A nanobody against a DUF4258 domain-containing protein from Micrococcaceae

How do you cover an oily patch that has charges all around it? That is the problem on this DUF4258 domain-containing protein from Micrococcaceae. Its strands present leucine, methionine and tyrosine, with lysines and glutamates close by, so a binder must bury nonpolar surface without stranding a charge. Every structure and outcome here is computed, and none is measured.

The target: MELKISSHALSRIQQRGISEQQVNEVFTEHRRLMSYESKDAAGRWVYMVEIGERKLMVVTFPAIEDAAPNATITVITAYWH

The starting nanobody: EVQLVESGGGLVQAGGSLRLFCAASGFLPSNRVSAWLRQAPGKRREWVALILPSGSTDYADSVKDRFTISRDNAKNTVSLQMNSLKPEDTAIYFCARKRSGFKQLWGQGTQVTVSS

Backbone model:
Amino acid sequence: MELKISSHALSRIQQRGISEQQVNEVFTEHRRLMSYESKDAAGRWVYMVEIGERKLMVVTFPAIEDAAPNATITVITAYWH
Amino acid sequence: EVQLVESGGGLVQAGGSLRLFCAASGFLPSNRVSAWLRQAPGKRREWVALILPSGSTDYADSVKDRFTISRDNAKNTVSLQMNSLKPEDTAIYFCARKRSGFKQLWGQGTQVTVSS
């Protein structure tokens, strides 16, 4: 299962000081703290990921748990809490 | 099957306080990531507060300094102290507890109504 990040989304994410490797930590079980559907748009899902003492919010479509086993998950955005 | 059960909701005037409780109905490890979320009528669920196994806490900006999440490992309960309540805090409040994988255990919710 892979993340897809458009060039536009990646540029904005990197401007916030977030690396692509840090976004991929959403797949690391012990770093994933909590998840919930985004209040901003139906079907978008927020994952709260612990990176050191900070919390990275990764927003995807669809929810990772709802994706087919070999599907690509689109990263809509990411930001530090 | 194990369930989370919320309690302590009700009607309160703006500026008032409420304390919510979340209890497990069976065996459920208490030292897990736990959270409160809420859903206002016609809106999507939003995150409110988080408590880590370490005891570290975090909050949504809209409730910071007004709400306090806490955990009692002996009673296997998580609570949310809500102070200085506003009408925009009106919602169904849900507790959640992390499980393995991408799924979480959820309660059925408790209604909080804040009158102006």

Numbering is sequential along each chain, with no antibody scheme. Mutations are always in the binder, and I will label target residues as such.

At the outset, the nanobody's framework residues L37 and W47 rest against target Y36, CDR2 reaches target K55 and H81, and CDR3 lies near target E29 and R32. A script picks the mutations, and each mutant is built on, and compared with, the best design so far.

Mutant 1. We begin in CDR1 with V33->P and A35->P, where the old residues lie against target L33 and M34, respectively. Predicted binding is greatly reduced, and no reliable complex emerges. Proline lacks a backbone NH, so these substitutions may disrupt the nanobody's own strand.

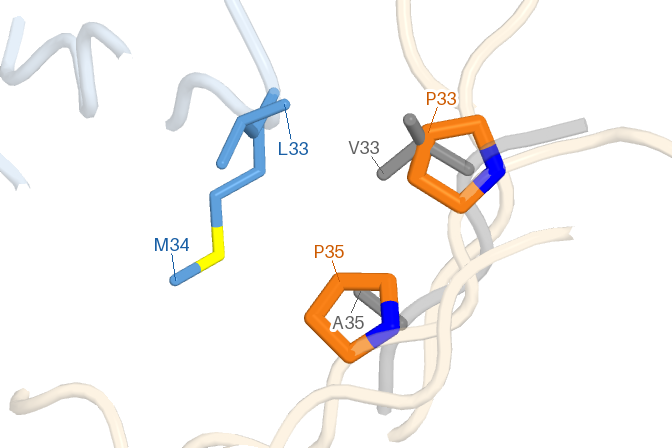
V33->P and A35->P beside target L33 and M34, with old side chains gray, new ones orange and target residues blue. Each close-up shows one of several predicted models, with close polar atoms joined by dashes; some don't hold up in repeat predictions, and the text doesn't count them.

Mutant 2. Next come V33->L and, in CDR2, L52->M. Both original side chains touch target L33. The pair is strongly disfavored by the calculation, which cannot place the binder with confidence. Both replacements are nonpolar, so shape may be the difficulty.

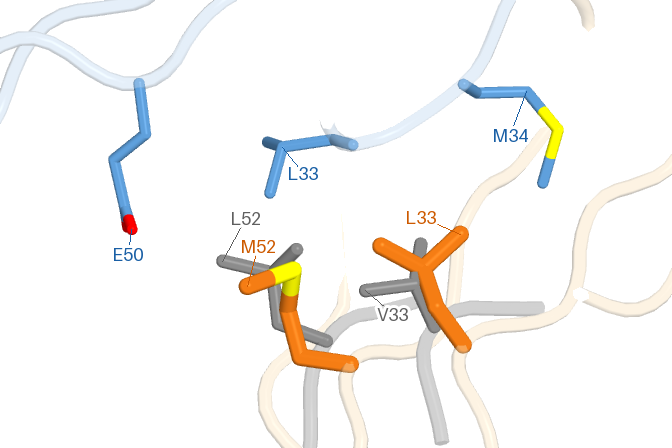
V33->L and L52->M near target L33, M34 and E50.

Mutant 3. Now take L50->I in CDR2 and Q104->M in CDR3. L50 contacts target M48 and K55, while Q104 lies on target M34 and S35 and hydrogen-bonds to the serine. This mutant is far superior by the score and becomes the best design so far. I50 now meets target L33 and M34, and M104 keeps the M34 contact without the hydrogen bonds. Framework R45 gains a backbone hydrogen bond with target S38, though it also nears the like charge of target K39. Better nonpolar packing around the methionine plausibly helps, but we cannot divide the credit.

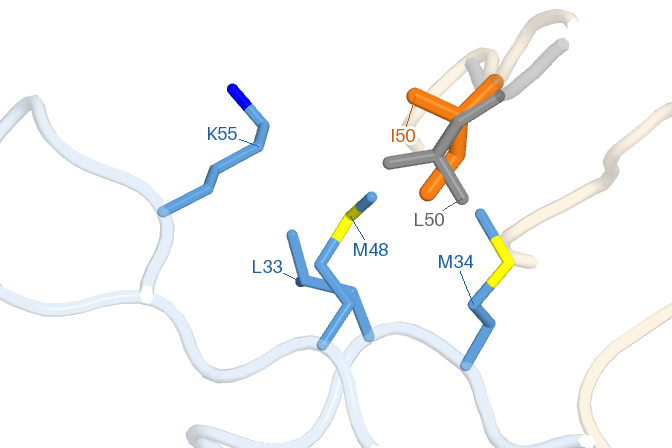
L50->I with target L33, M34, M48 and K55.

Mutant 4. With I50 and M104 carried forward, we try L52->F and Y59->R in CDR2. L52 now only grazes target E50, and Y59 hydrogen-bonds through its backbone to target H81. The combination is predicted to be highly deleterious, leaving no trustworthy pose. Neither old side chain contributes much contact, so the cause is unclear.

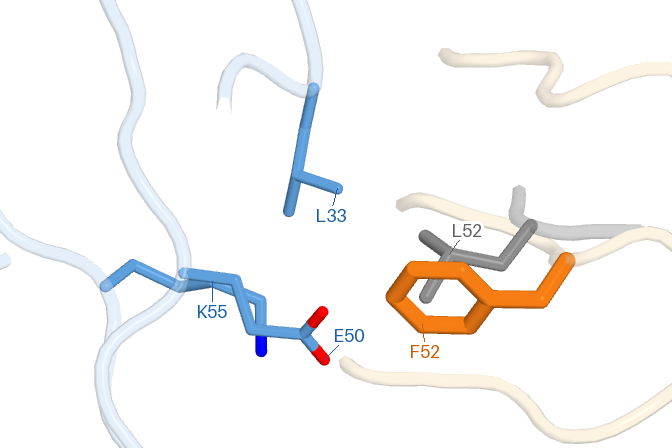
L52->F near target L33, E50 and K55.

Mutant 5. The same positions, by target E50 and H81, receive L52->Y and Y59->E. Predicted binding is sharply reduced, and the placement is uncertain. Both charges at 59 have now fared badly, though each came with an aromatic ring at 52.

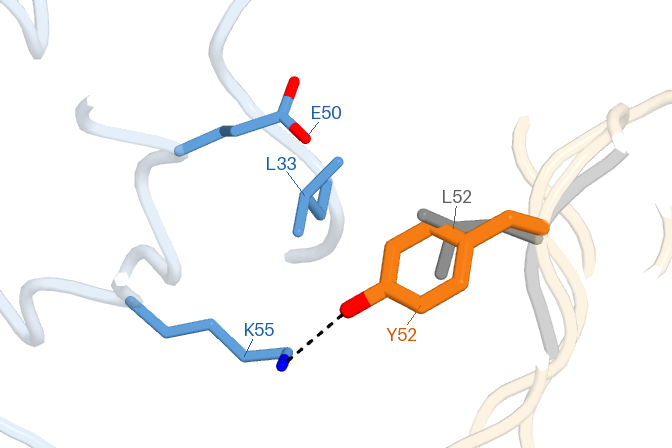
L52->Y alongside target L33, E50 and K55.

Mutant 6. Consider A35->W and F102->K. A35 sits against target M34. F102, in CDR3, rests on target R32, I64 and E65, with a backbone hydrogen bond to target S35. The result is far inferior by the score, with no dependable pose. Tryptophan may overfill the alanine's space, and lysine would put a positive charge beside the target's arginine.

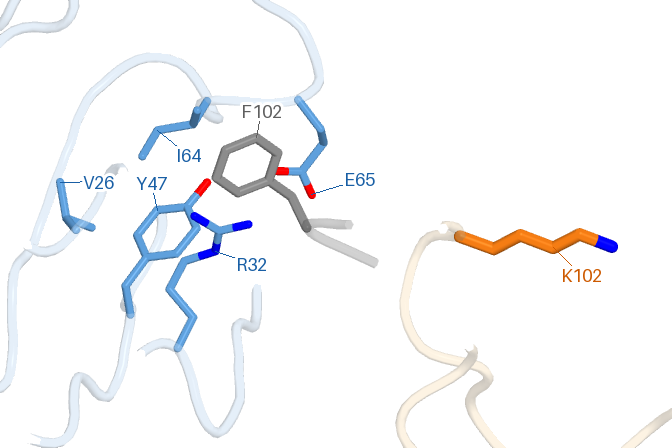
F102->K laid onto the earlier design's pose, among target V26, R32, Y47, I64 and E65.

Mutant 7. A35->K and F102->D alter those same contacts, with target M34 and with target R32, I64 and E65. The calculation heavily disfavors them and settles on no convincing complex. Aspartate could in principle pair with the arginine, but burying charge at either position is probably costly.

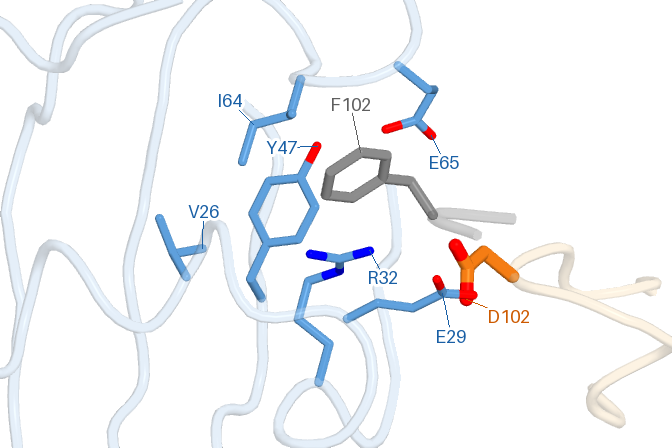
F102->D laid onto the earlier design's pose, with target E29, R32, I64 and E65.

Mutant 8. Here we have V33->Y and F102->L. The valine now just brushes target L33, and the phenylalanine sits by target R32, I64 and E65. Predicted binding is much reduced, without a credible pose. Leucine may be a poor substitute for a flat ring, or tyrosine may be too large at 33.

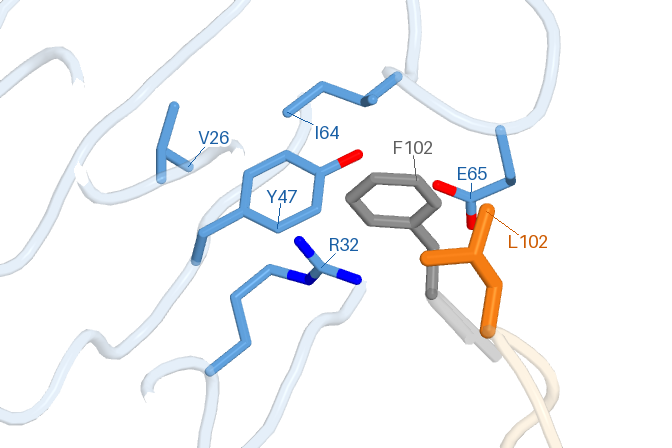
F102->L laid onto the earlier design's pose, near target R32, Y47, I64 and E65.

Mutant 9. Y59->P and G101->R change residues that bond through their backbones, Y59 to target H81 and G101, in CDR3, to target E29 and R32. They are predicted to be very deleterious, and no pose is well supported. Both could restrict the backbone geometry those bonds need.

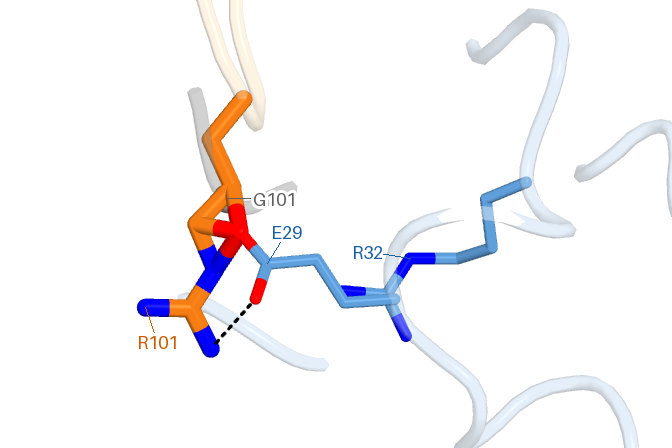
G101->R beside target E29 and R32.

Mutant 10. We turn to L28->I in CDR1 and S100->T in CDR3. L28 has no persistent contact with the target, and S100 grazes target E29. Predicted binding is improved, and this is now the best design so far. The new residues touch no more than the old ones did. Nearby, K98 trades hydrogen bonds to the target backbone for a salt bridge with target E29 and packing on target L33. The beta-branched side chains may adjust the loops, though neither is tested alone.

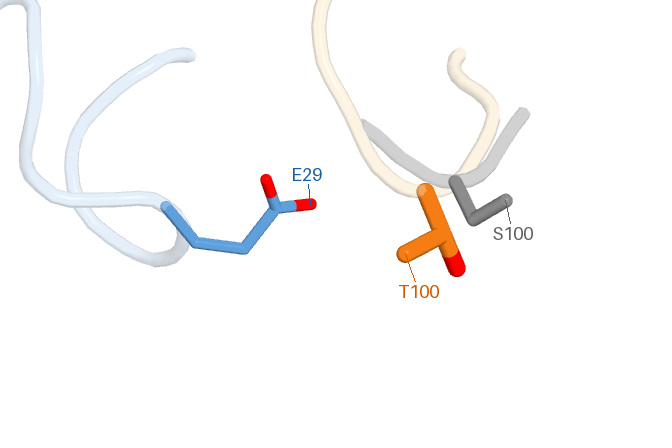
S100->T next to target E29.

Mutant 11. Keeping I28 and T100, we make D58->Y in CDR2 and M104->H. D58 forms a salt bridge with target K55 and a hydrogen bond to target H81, while M104 covers target M34 and S35. By the score this is far inferior, and the complex is not confidently modelled. Tyrosine cannot supply the salt bridge, and histidine may fit the methionine patch poorly.

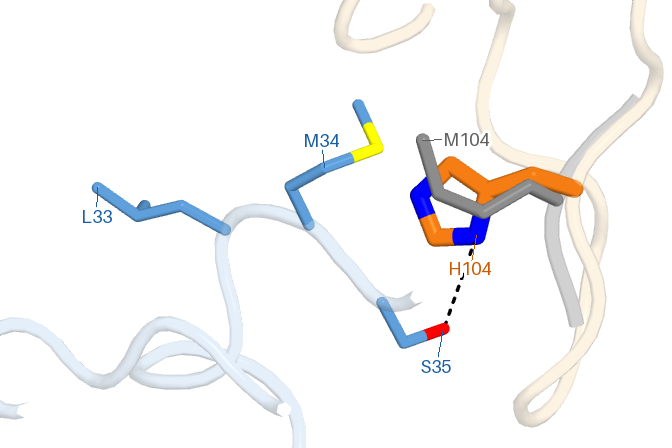
M104->H with target L33, M34 and S35.

Mutant 12. F102->N and K103->A are neighbors in CDR3. F102 nestles among target R32, Y47, I64 and E65, whereas K103 only skims target S35 and E65. The mutant is strongly disfavored by the calculation and has no reliable pose. Given its broader contacts, the lost ring is the likelier cause.

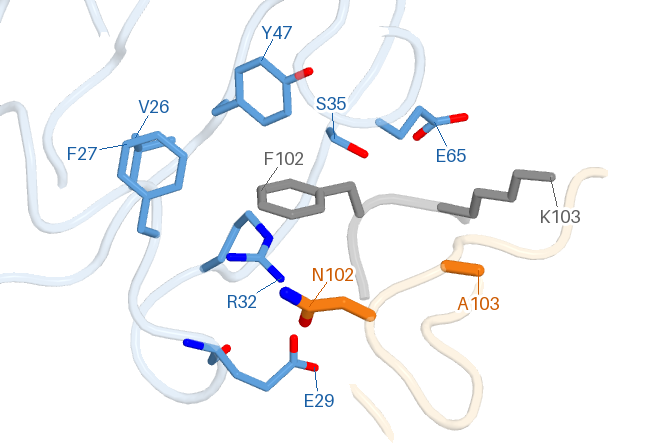
F102->N and K103->A laid onto the earlier design's pose, near target R32, S35, Y47 and E65.

Mutant 13. With Y59->H and M104->S, we revisit the backbone bond to target H81 and the packing on target M34 and S35. Predicted binding is greatly reduced. H59 makes no steady contact, and S104 hydrogen-bonds to the backbone of target S35 but gives up the packing. W47 also leaves target M34, and R45 loses its bond with target S38. The new hydrogen bond apparently cannot make up for these losses.

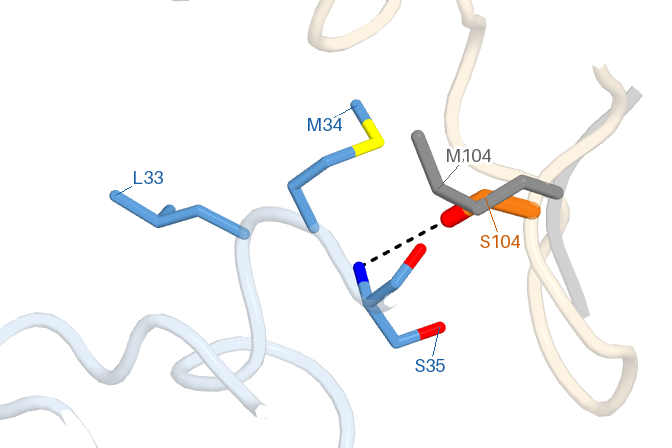
M104->S beside target L33, M34 and S35.

Mutant 14. L52->H and T100->N replace light contacts, those of L52 with target L33 and E50 and of T100 with target E29. Together they are predicted to be severely deleterious, with no secure placement. Such marginal contacts do not explain the drop.

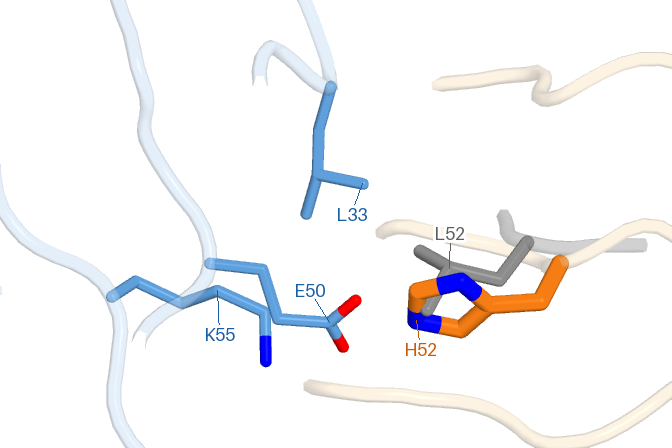
L52->H near target L33, E50 and K55.

Mutant 15. In L52->N and Y59->V, the leucine is the one grazing target L33 and E50, and the tyrosine bonds to target H81. The calculation ranks the mutant far inferior and finds no convincing pose. These side chains may support CDR2 itself, which target contacts would not reveal.

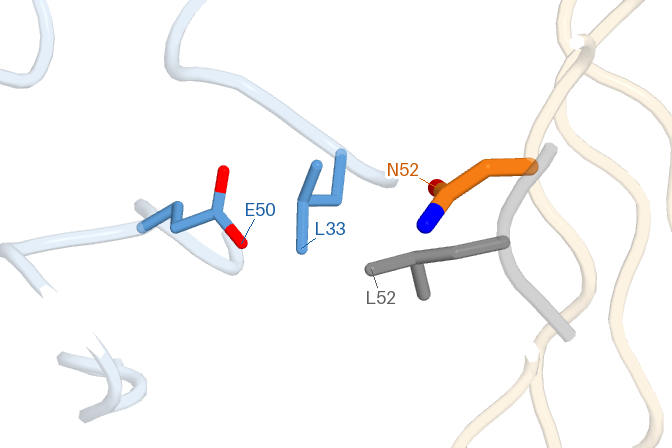
L52->N with target L33 and E50.

Mutant 16. Now Y59->F accompanies G101->R, at the backbone bonds to target H81 and to target E29 and R32, respectively. Predicted binding is reduced. F59 keeps its bond, but R101 loses the glycine's bonds and merely brushes target E29, while K98 loses its salt bridge. That points toward the arginine. The drop is milder than in mutant 9, suggesting that phenylalanine suits position 59 better than proline does.

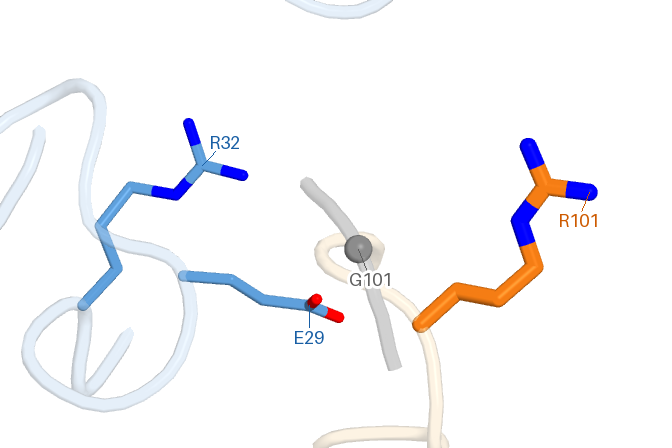
G101->R with target E29 and R32.

Mutant 17. V33->W and G101->H put rings where valine touches target L33 and glycine bonds to target E29 and R32. This is heavily disfavored by the calculation, and the pose is left uncertain. Crowding at either position could be responsible.

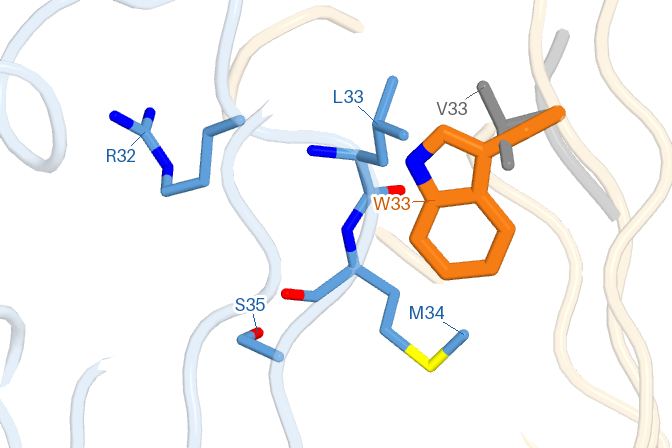
V33->W laid onto the earlier design's pose, by target R32, L33, M34 and S35.

Mutant 18. G101->E and F102->Y alter the glycine bonded to target E29 and R32 and the ring against target R32, Y47, I64 and E65. The mutant is far inferior by the score. E101 keeps the backbone bond to target R32 but lies against target E29, where like charges may repel. Y102 gains a hydrogen bond to target R32 and loses contact with target Y47. Farther away, R45 loses its bond with target S38.

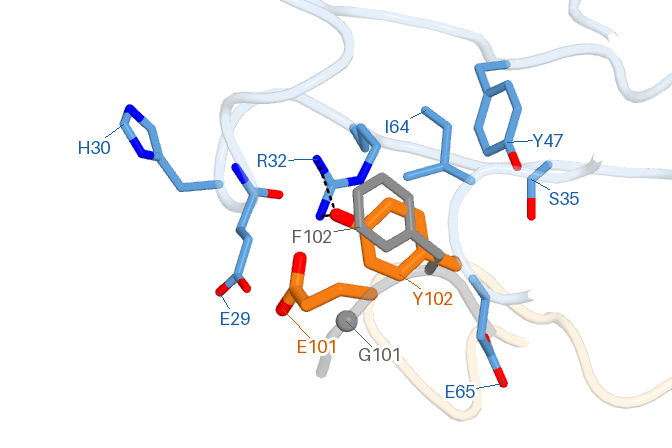
F102->Y and G101->E among target E29, R32, Y47, I64 and E65.

The best design overall is mutant 10, carrying L28->I, L50->I, S100->T and Q104->M. It is far superior to the start by the score, and its interface is predicted with confidence.

Its sequence: EVQLVESGGGLVQAGGSLRLFCAASGFIPSNRVSAWLRQAPGKRREWVAIILPSGSTDYADSVKDRFTISRDNAKNTVSLQMNSLKPEDTAIYFCARKRTGFKMLWGQGTQVTVSS

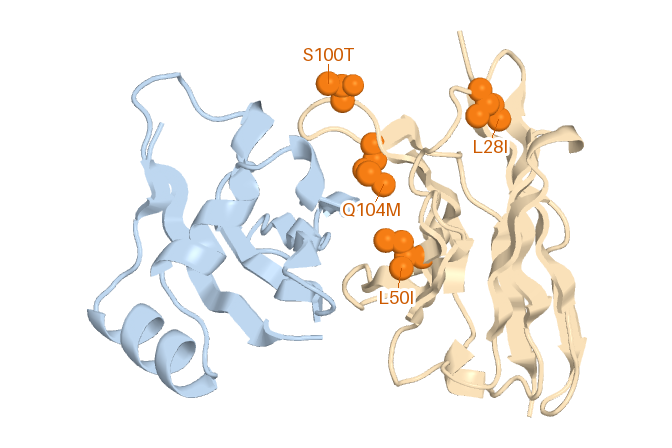
The final complex, with the target pale blue, the binder pale orange and side chains that differ from the start as orange spheres.

So what does this target want? Remembering that mutations always came in pairs, the predictions favor compact nonpolar cover over target L33 and M34, from V33, A35, I50 and M104. Framework L37, W47 and W106, which we never varied, extend that cover to target Y36. In CDR3, the favored residues are glycine at 101, for backbone bonds to target E29 and R32, and phenylalanine at 102, against target R32, Y47, I64 and E65. At the edges, the best model pairs D58 with target K55 and K98 with target E29.

The predictions also favor keeping L52 and Y59, despite their modest contacts, and the pairing of I28 with T100. They argue against proline, bulk or charge around 33 and 35, small polar residues at 104, any added side chain at 101, and giving up the phenylalanine at 102.